# Side-chain replacements in an antibody Fv against YhbY

The target is the ribosome assembly RNA-binding protein YhbY from Pseudomonadota.

Target sequence: MSTLLTSAQTRFLRGQAHDLKAMLQVGGKGVTDALVAEIDLALEHHELIKVKVAAEDREARDAMISDLADRTGAALVQRIGHTAVLYRQSKDKRQIVLPRN

Starting heavy chain (HC) and light chain (LC), each numbered sequentially: VH: EVQLVQSGAEVKKPGESLKISCKGSGYTFTSYLIGWVRQMPGKGLEWMGIIFLRNSFIRYSPSFQGQVTISADKSITTAYLQWSSLKASDTAMYYCARLPHPFTDMYWGQGTLVTVSS VL: DIVMTQTPLSSPVTLGQPASISCRSSQSLNENSIFSYLSWLQQRPGQPPRLLIYDISKRASGVPDRFSGSGAGTDFTLKISRVEAEDVGVYYCMQADFLTITFGGGTKVEIK

Folding the sequences together gives this model.
């Protein structure tokens, strides 16, 4: 189930993500179970991450990003070219405090 | 506190089956990797494989592919390592470890000594 | 496959003197990926391993400051500035790369 964010929360997270470096580049093979496991682990630790997605074209890239967000239960906070910003609250180590609005 | 508690020591004969366990507590079991590590008597550490329960992903070290089965039961927060037919060369200490992500918070079980002798 | 080579295999050390352990990887660590990392483990006699150093140089919780890690690329070092009796044991480097884990062969630290 995807994480739901208000507009204020999304804007806040975009600010937090501004200086993040992409931590993984995803190839054209689609969203594999191994990739989902790696992203899930990264979200649990960092809550907010950047990933680069390489694909044949924009439509394939956008579909992969959406699929990755859905399968990890993350919110898609922002898409900047080939880079997606994903957020999911950690169950064990909450780090980011979201605004209420 | 995160704890990994393994099943007790086993003494077996060649050809017998065995399933040892690693029960996790104090954390969200499905959000982390559990890895299995072998340490033969007087030898170093060898990773055997990992399991991620959220999507049932399992990866074996090539040396252990087809030699053991890694599994888990989410409802009792327990991971398993299993042999269908033990060999004397399986005599070793077996550890489970939680690999939450690569940075910190690595936790180890106490180990399960498996002795296989005729 | 990544191969981790540790030297020395055995390091007998006089109490209070330094010890240095080297780990060389067959593949360079990708320092810009959280899925590629280098850690050091300590295993005291009769005990399970424990995390000593993570992310090349950061001490795990409860680890004394006499332990330090350093390195880049393929070459990594663990140093103990002044060896104490409780430091006896086997030390392992561990490299992870996208859910693949490799241990070094181990270095036994002992008091002479």

All structures here are modeled, and the effects on binding are estimates that no experiment has tested.

## HC S31A + HC F103L

With HC S31A + HC F103L, predicted affinity decreases sharply. In the starting design, HC Ser31 rests against target Glu44, and HC Phe103 against target His45 and His46. The replacements remove a hydroxyl and an aromatic ring. The variant cannot be placed reliably on the target, and neither loss can be singled out. The start remains the working design.

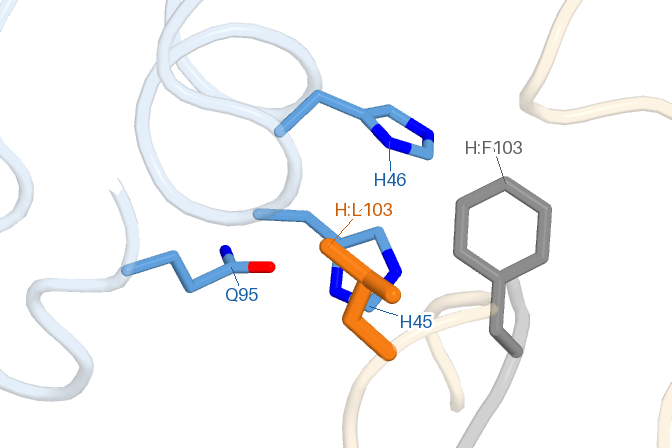
HC F103L is overlaid on the earlier pose, old side chain gray and new orange, with target His45, His46 and Gln95 in blue. The close-ups each come from a single predicted structure, whose polar contacts are dashed; the text goes by what most predictions agree on, which may be fewer bonds.

## HC F52Y + HC F57Y + LC L99F

HC F52Y + HC F57Y + LC L99F scores above the start and becomes the working design. In CDR-H2, HC Phe52 lay against target Ala37 and Asp40, whereas Tyr52 hydrogen-bonds to Asp40 and touches Leu41. HC Tyr57 keeps target Asp33 and Ala34, LC Phe99 keeps target Glu38, and both now reach Ala37.

Elsewhere, HC Ser31 gains a hydrogen bond to target Glu44, HC Thr28 and Asn55 lose hydrogen bonds involving backbone, and HC Phe103 leaves target His45. Broader aromatic cover of the target helix plausibly helps, but the replacements share the credit.

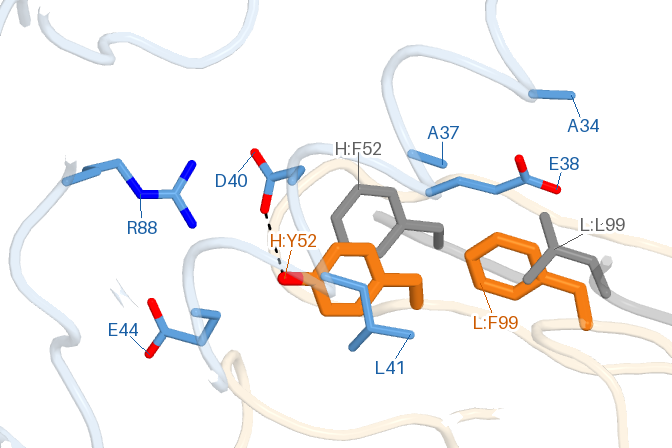
HC F52Y and LC L99F are shown with target Ala37, Glu38, Asp40 and Leu41.

## HC Y57V

HC Y57V is expected to hurt badly. The tyrosine ring spreads over target Asp33, Ala34 and Ala37, where small alanines let a flat side chain approach the helix. Valine is probably too short to cover this patch, although the variant gives no dependable pose to confirm it.

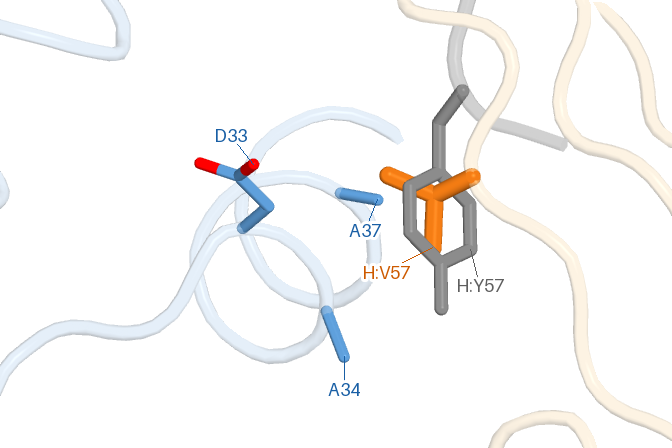
HC Y57V appears beside target Asp33, Ala34 and Ala37.

## HC L33F

The HC L33F variant scores far below the working design. HC Leu33, in CDR-H1, makes a hydrophobic contact with target Leu41. Phenylalanine is also hydrophobic, but larger and less adaptable, so crowding is a reasonable guess. Its own contacts are uncertain.

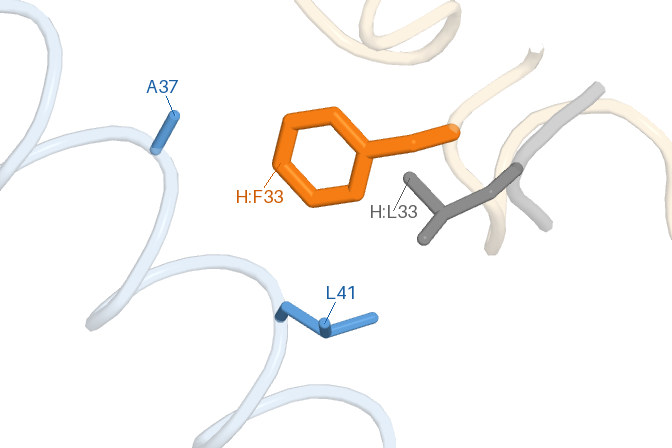
HC L33F is drawn with target Ala37 and Leu41.

## HC R54L

Predicted affinity decreases greatly with HC R54L. HC Arg54 forms salt bridges with target Asp40 and Glu44, despite lying near the like-charged target Arg88. Leucine instead touches target Lys91, and HC Asn55 picks up target Ala37. Pairing with the acids appears to be worth much more than relieving that repulsion.

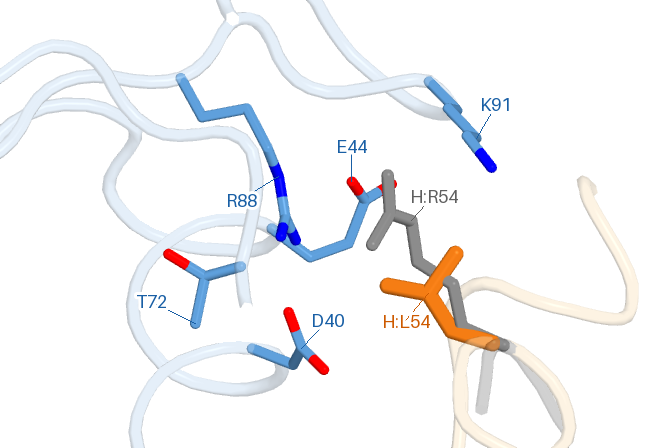
HC R54L is shown among target Asp40, Glu44, Arg88 and Lys91.

## HC Y32N + HC L33W + HC R54Q

Together, HC Y32N + HC L33W + HC R54Q score far below the working design. HC Tyr32 had hydrogen-bonded to target Asp92, and asparagine has less reach. Tryptophan adds bulk where HC Leu33 met target Leu41, and glutamine cannot replace the salt bridges of HC Arg54. No trustworthy pose emerges, and any of these changes could contribute.

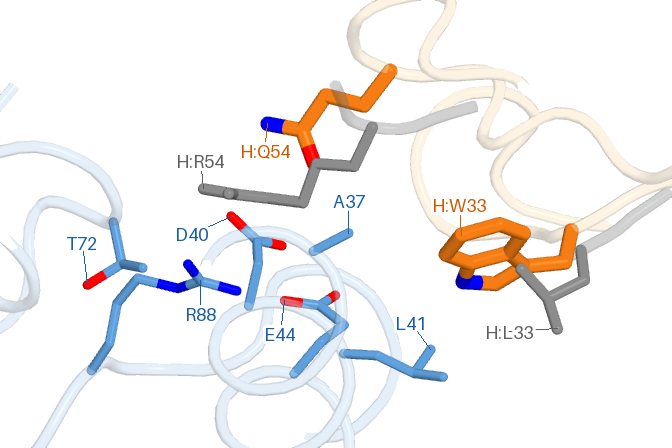
HC R54Q and HC L33W are overlaid on the earlier pose near target Asp40, Leu41 and Glu44.

## HC T30Q

HC T30Q is expected to hurt. HC Thr30 only grazes target Lys91, and glutamine finds no lasting partner. Meanwhile, HC Ser31 loses contact with target Asp92, and HC Arg54 with target Arg88. The threonine may therefore help position the surrounding loops.

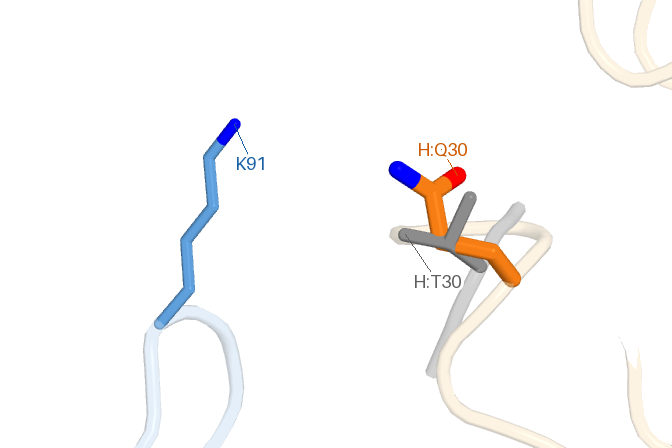
HC T30Q appears with target Lys91.

## HC H101L + HC P102S

With HC H101L + HC P102S, predicted affinity decreases steeply. In CDR-H3, HC Pro102 sits against target His45, which HC His101 just brushes. Serine gives up proline's ring and backbone restraint, possibly loosening the loop. The variant's placement is unreliable, however, and the two effects are not separated.

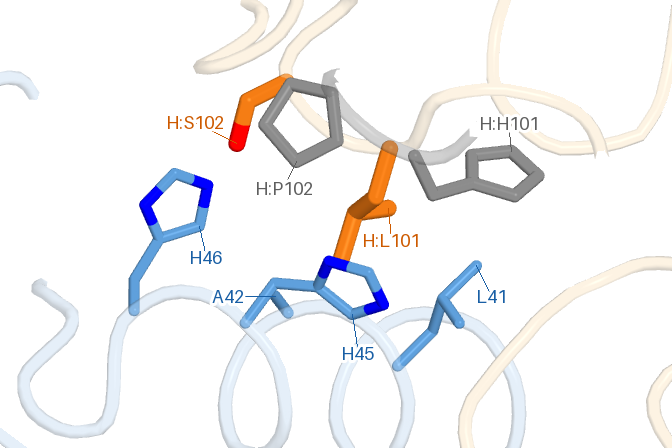
HC H101L and HC P102S are drawn with target Leu41, Ala42, His45 and His46.

## HC R54S + HC R59Y + LC F98L

The variant carrying HC R54S + HC R59Y + LC F98L scores far below the working design. It removes the charge that paired with target Asp40 and Glu44, along with the LC Phe98 ring that covered target Leu24, Glu38 and Leu41. HC Arg59 had only skimmed target Ala34. The new contacts are unclear, and since losing HC Arg54 was already costly alone, little can be concluded about the other replacements.

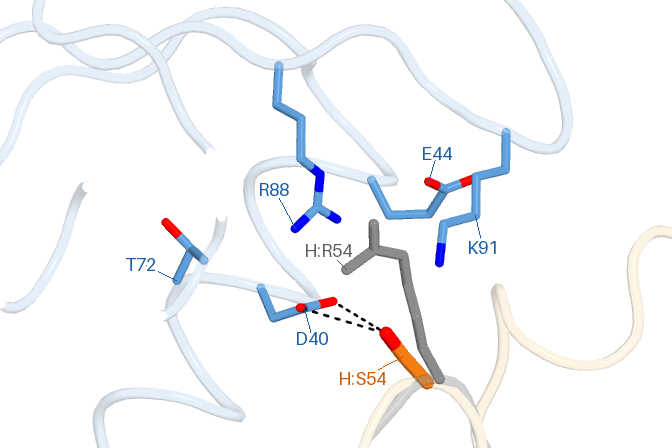
HC R54S is shown near target Asp40, Glu44 and Arg88.

## HC R59S

HC R59S leaves predicted affinity about unchanged and is not kept. The arginine's marginal contact with target Ala34 disappears, while HC Tyr52 gains contact with target Ala37. Unlike HC Arg54, this arginine has no salt bridge to the target, which may be why it is dispensable.

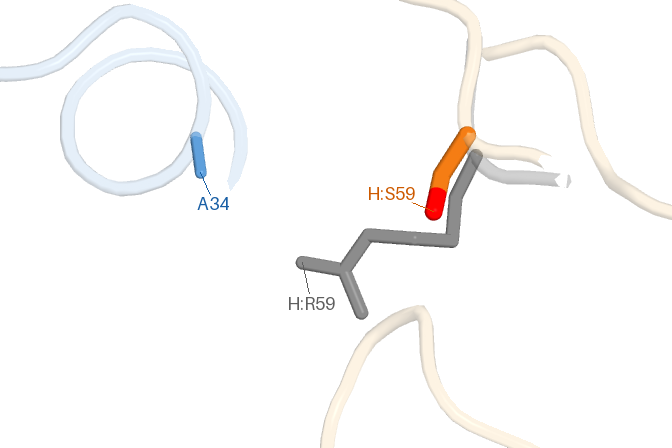
HC R59S appears beside target Ala34.

## HC P100R + HC H101L + HC M106Q

HC P100R + HC H101L + HC M106Q is expected to hurt severely. HC Pro100 had no stable target contact, whereas Arg100 touches target His45 and forms a salt bridge with Asp92. HC Leu101 meets target Leu41 and His45, with a backbone hydrogen bond to the latter. HC position 106 stays out of contact, and LC Phe35 loses target Leu41.

These mostly added contacts do not explain the result. A cost to the shape of CDR-H3 is one possibility.

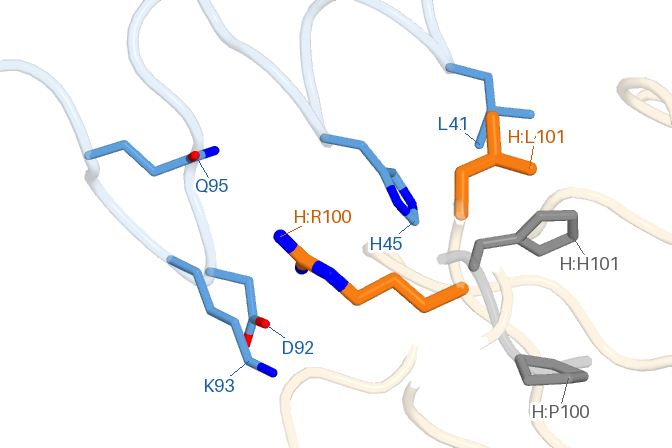
HC H101L and HC P100R are shown with target Leu41, His45 and Asp92.

## HC L33F + HC R54G + HC R59H

A large decrease in predicted affinity follows HC L33F + HC R54G + HC R59H. No convincing pose is found, but the variant repeats two liabilities seen singly: a ring at the contact with target Leu41, and loss of the charge facing target Asp40 and Glu44. The histidine, replacing a faint contact with target Ala34, probably matters less.

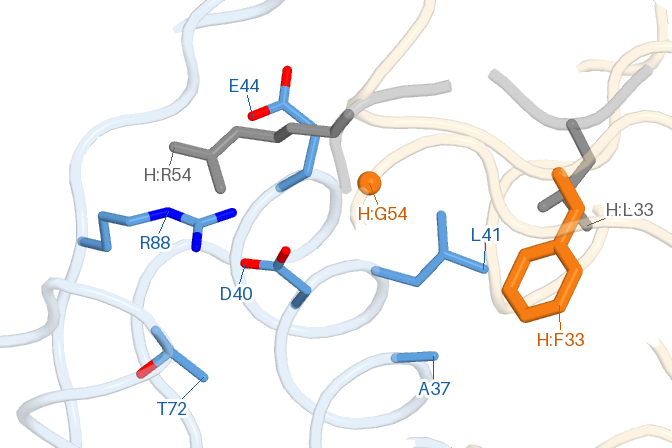
HC R54G and HC L33F are drawn near target Asp40, Leu41 and Glu44.

## HC T28I + HC N55L

Predicted affinity increases with HC T28I + HC N55L, and both join the working design. HC Ile28 stays against target Lys91 and Asp92 but gives up threonine's hydrogen bond to Asp92. HC Asn55 hardly reached the helix, whereas Leu55 lies on target Val36, Ala37 and Asp40.

HC His101 also gains target His46, and LC Phe35 trades target Leu41 for Met23. The leucine's added nonpolar contact is a plausible explanation, though this pair does not isolate it.

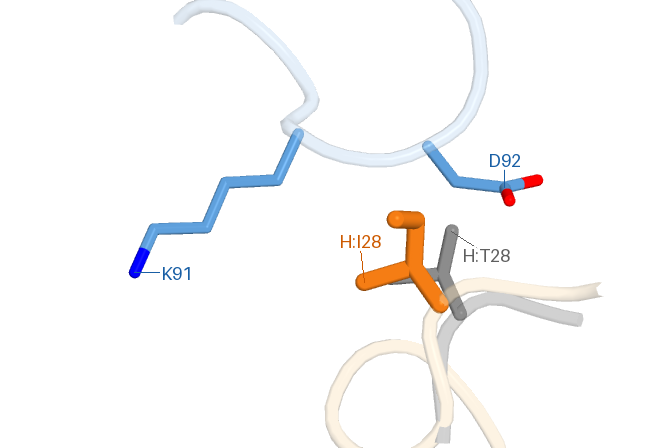
HC T28I appears with target Lys91 and Asp92.

## HC Y52L + HC L55R + LC F35Y

HC Y52L + HC L55R + LC F35Y scores far below the new working design. HC Leu52 lacks tyrosine's hydrogen bonds to target Asp40 and scarcely meets the helix. HC Arg55 gains a salt bridge to target Asp40 and a hydrogen bond to the target Arg71 backbone, but leaves Val36.

LC Tyr35 keeps target Met23 while losing Ala42 and His46, and LC Ile34 loses target Met23. The new polar contacts apparently cannot offset such widespread losses.

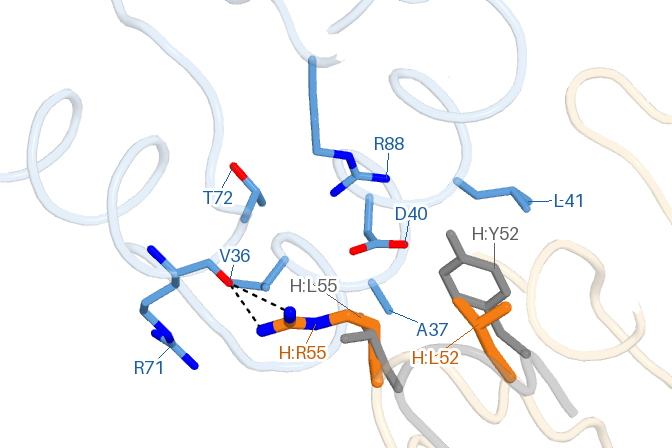
HC L55R and HC Y52L are shown with target Val36, Ala37, Asp40, Leu41 and Arg71.

## HC F103Y + HC T104R

The HC F103Y + HC T104R variant scores about level with the working design and is set aside. Neither CDR-H3 position holds a consistent target contact before or after replacement, so the added hydroxyl and charge presumably have little to act on.

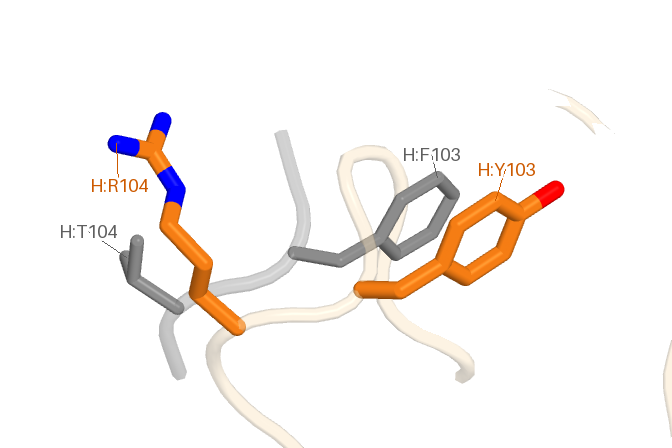
HC F103Y and HC T104R are shown with no target residue close enough to draw.

## HC L53P

HC L53P is expected to help and is carried forward. Neither leucine nor proline steadily touches the target, and neighboring HC Tyr52 loses its hydrogen bond to the target Asp40 backbone, so contacts do not account for the gain. Proline may instead stiffen CDR-H2 in a useful shape.

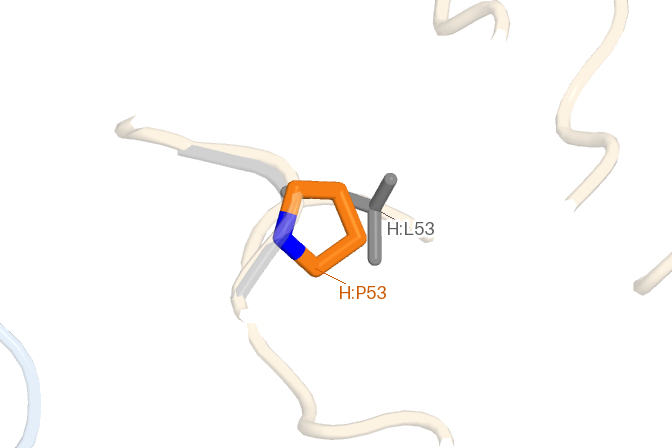
HC L53P is shown with no target residue in drawing range.

## HC I28T + HC H101L

With HC I28T + HC H101L, predicted affinity stays about the same, and the working design is retained. HC Thr28 recovers its hydrogen bond to target Asp92 but loses Lys91. HC Leu101 contacts target His45 as histidine did. Unless the effects cancel, both positions tolerate these swaps, hinting that HC N55L and HC P102S mattered more in their earlier pairs.

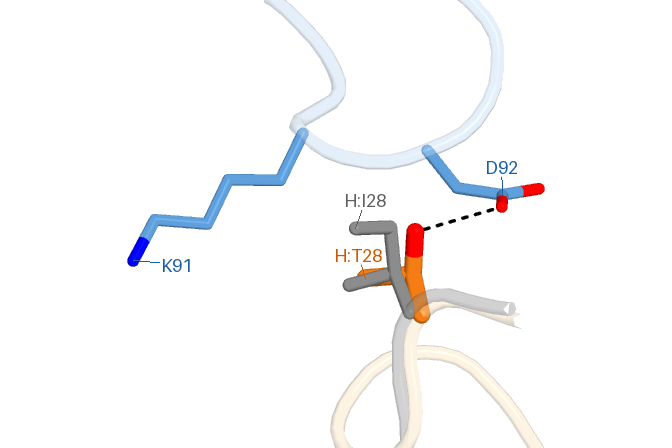
HC I28T is drawn beside target Lys91 and Asp92.

## The final design and what YhbY wants from a binder

The best design carries HC T28I + HC F52Y + HC L53P + HC N55L + HC F57Y + LC L99F. It scores far above the start, and its interface is modeled with confidence.

Final sequences: VH: EVQLVQSGAEVKKPGESLKISCKGSGYIFTSYLIGWVRQMPGKGLEWMGIIYPRLSYIRYSPSFQGQVTISADKSITTAYLQWSSLKASDTAMYYCARLPHPFTDMYWGQGTLVTVSS VL: DIVMTQTPLSSPVTLGQPASISCRSSQSLNENSIFSYLSWLQQRPGQPPRLLIYDISKRASGVPDRFSGSGAGTDFTLKISRVEAEDVGVYYCMQADFFTITFGGGTKVEIK

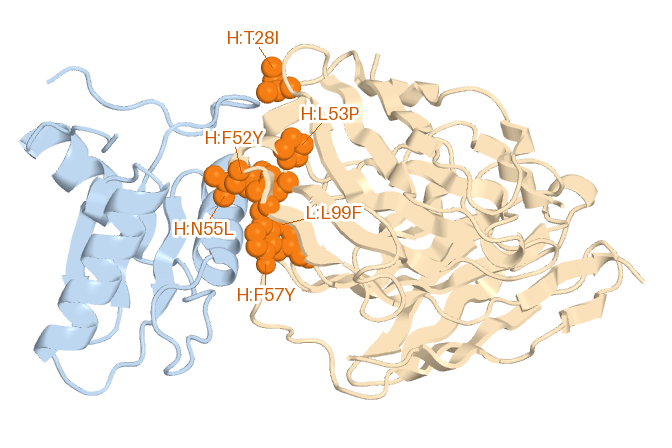
The whole final complex shows the target in pale blue, the binder in pale orange and the side chains that differ from the start as orange spheres.

The predictions favor close cover of the target helix from Asp33 to His46, with polar partners for its acids. Single replacements give the clearest evidence: a positive arginine at HC 54 facing target Asp40, a leucine-sized side chain at HC 33 against target Leu41, and an aromatic ring at HC 57 over target Ala34 and Ala37. Proline is favored at HC 53, apparently indirectly.

Grouped replacements support a hydrogen-bonding tyrosine at HC 52, leucine at HC 55 and phenylalanine at LC 99. In the final model, HC Ser31 and Tyr32 also hydrogen-bond to target Glu44 and Asp92, while hydrophobic LC Ile34, Phe35 and Phe98 extend the contact to target Met23, Ala42 and Glu38. HC 28, 59, 101, 103 and 104 appear more tolerant.

The predictions disfavor neutralizing HC 54, enlarging HC 33, shrinking HC 57 and placing glutamine at HC 30. Less certainly, they disfavor replacing the CDR-H3 prolines, even where the resulting variant shows new contacts.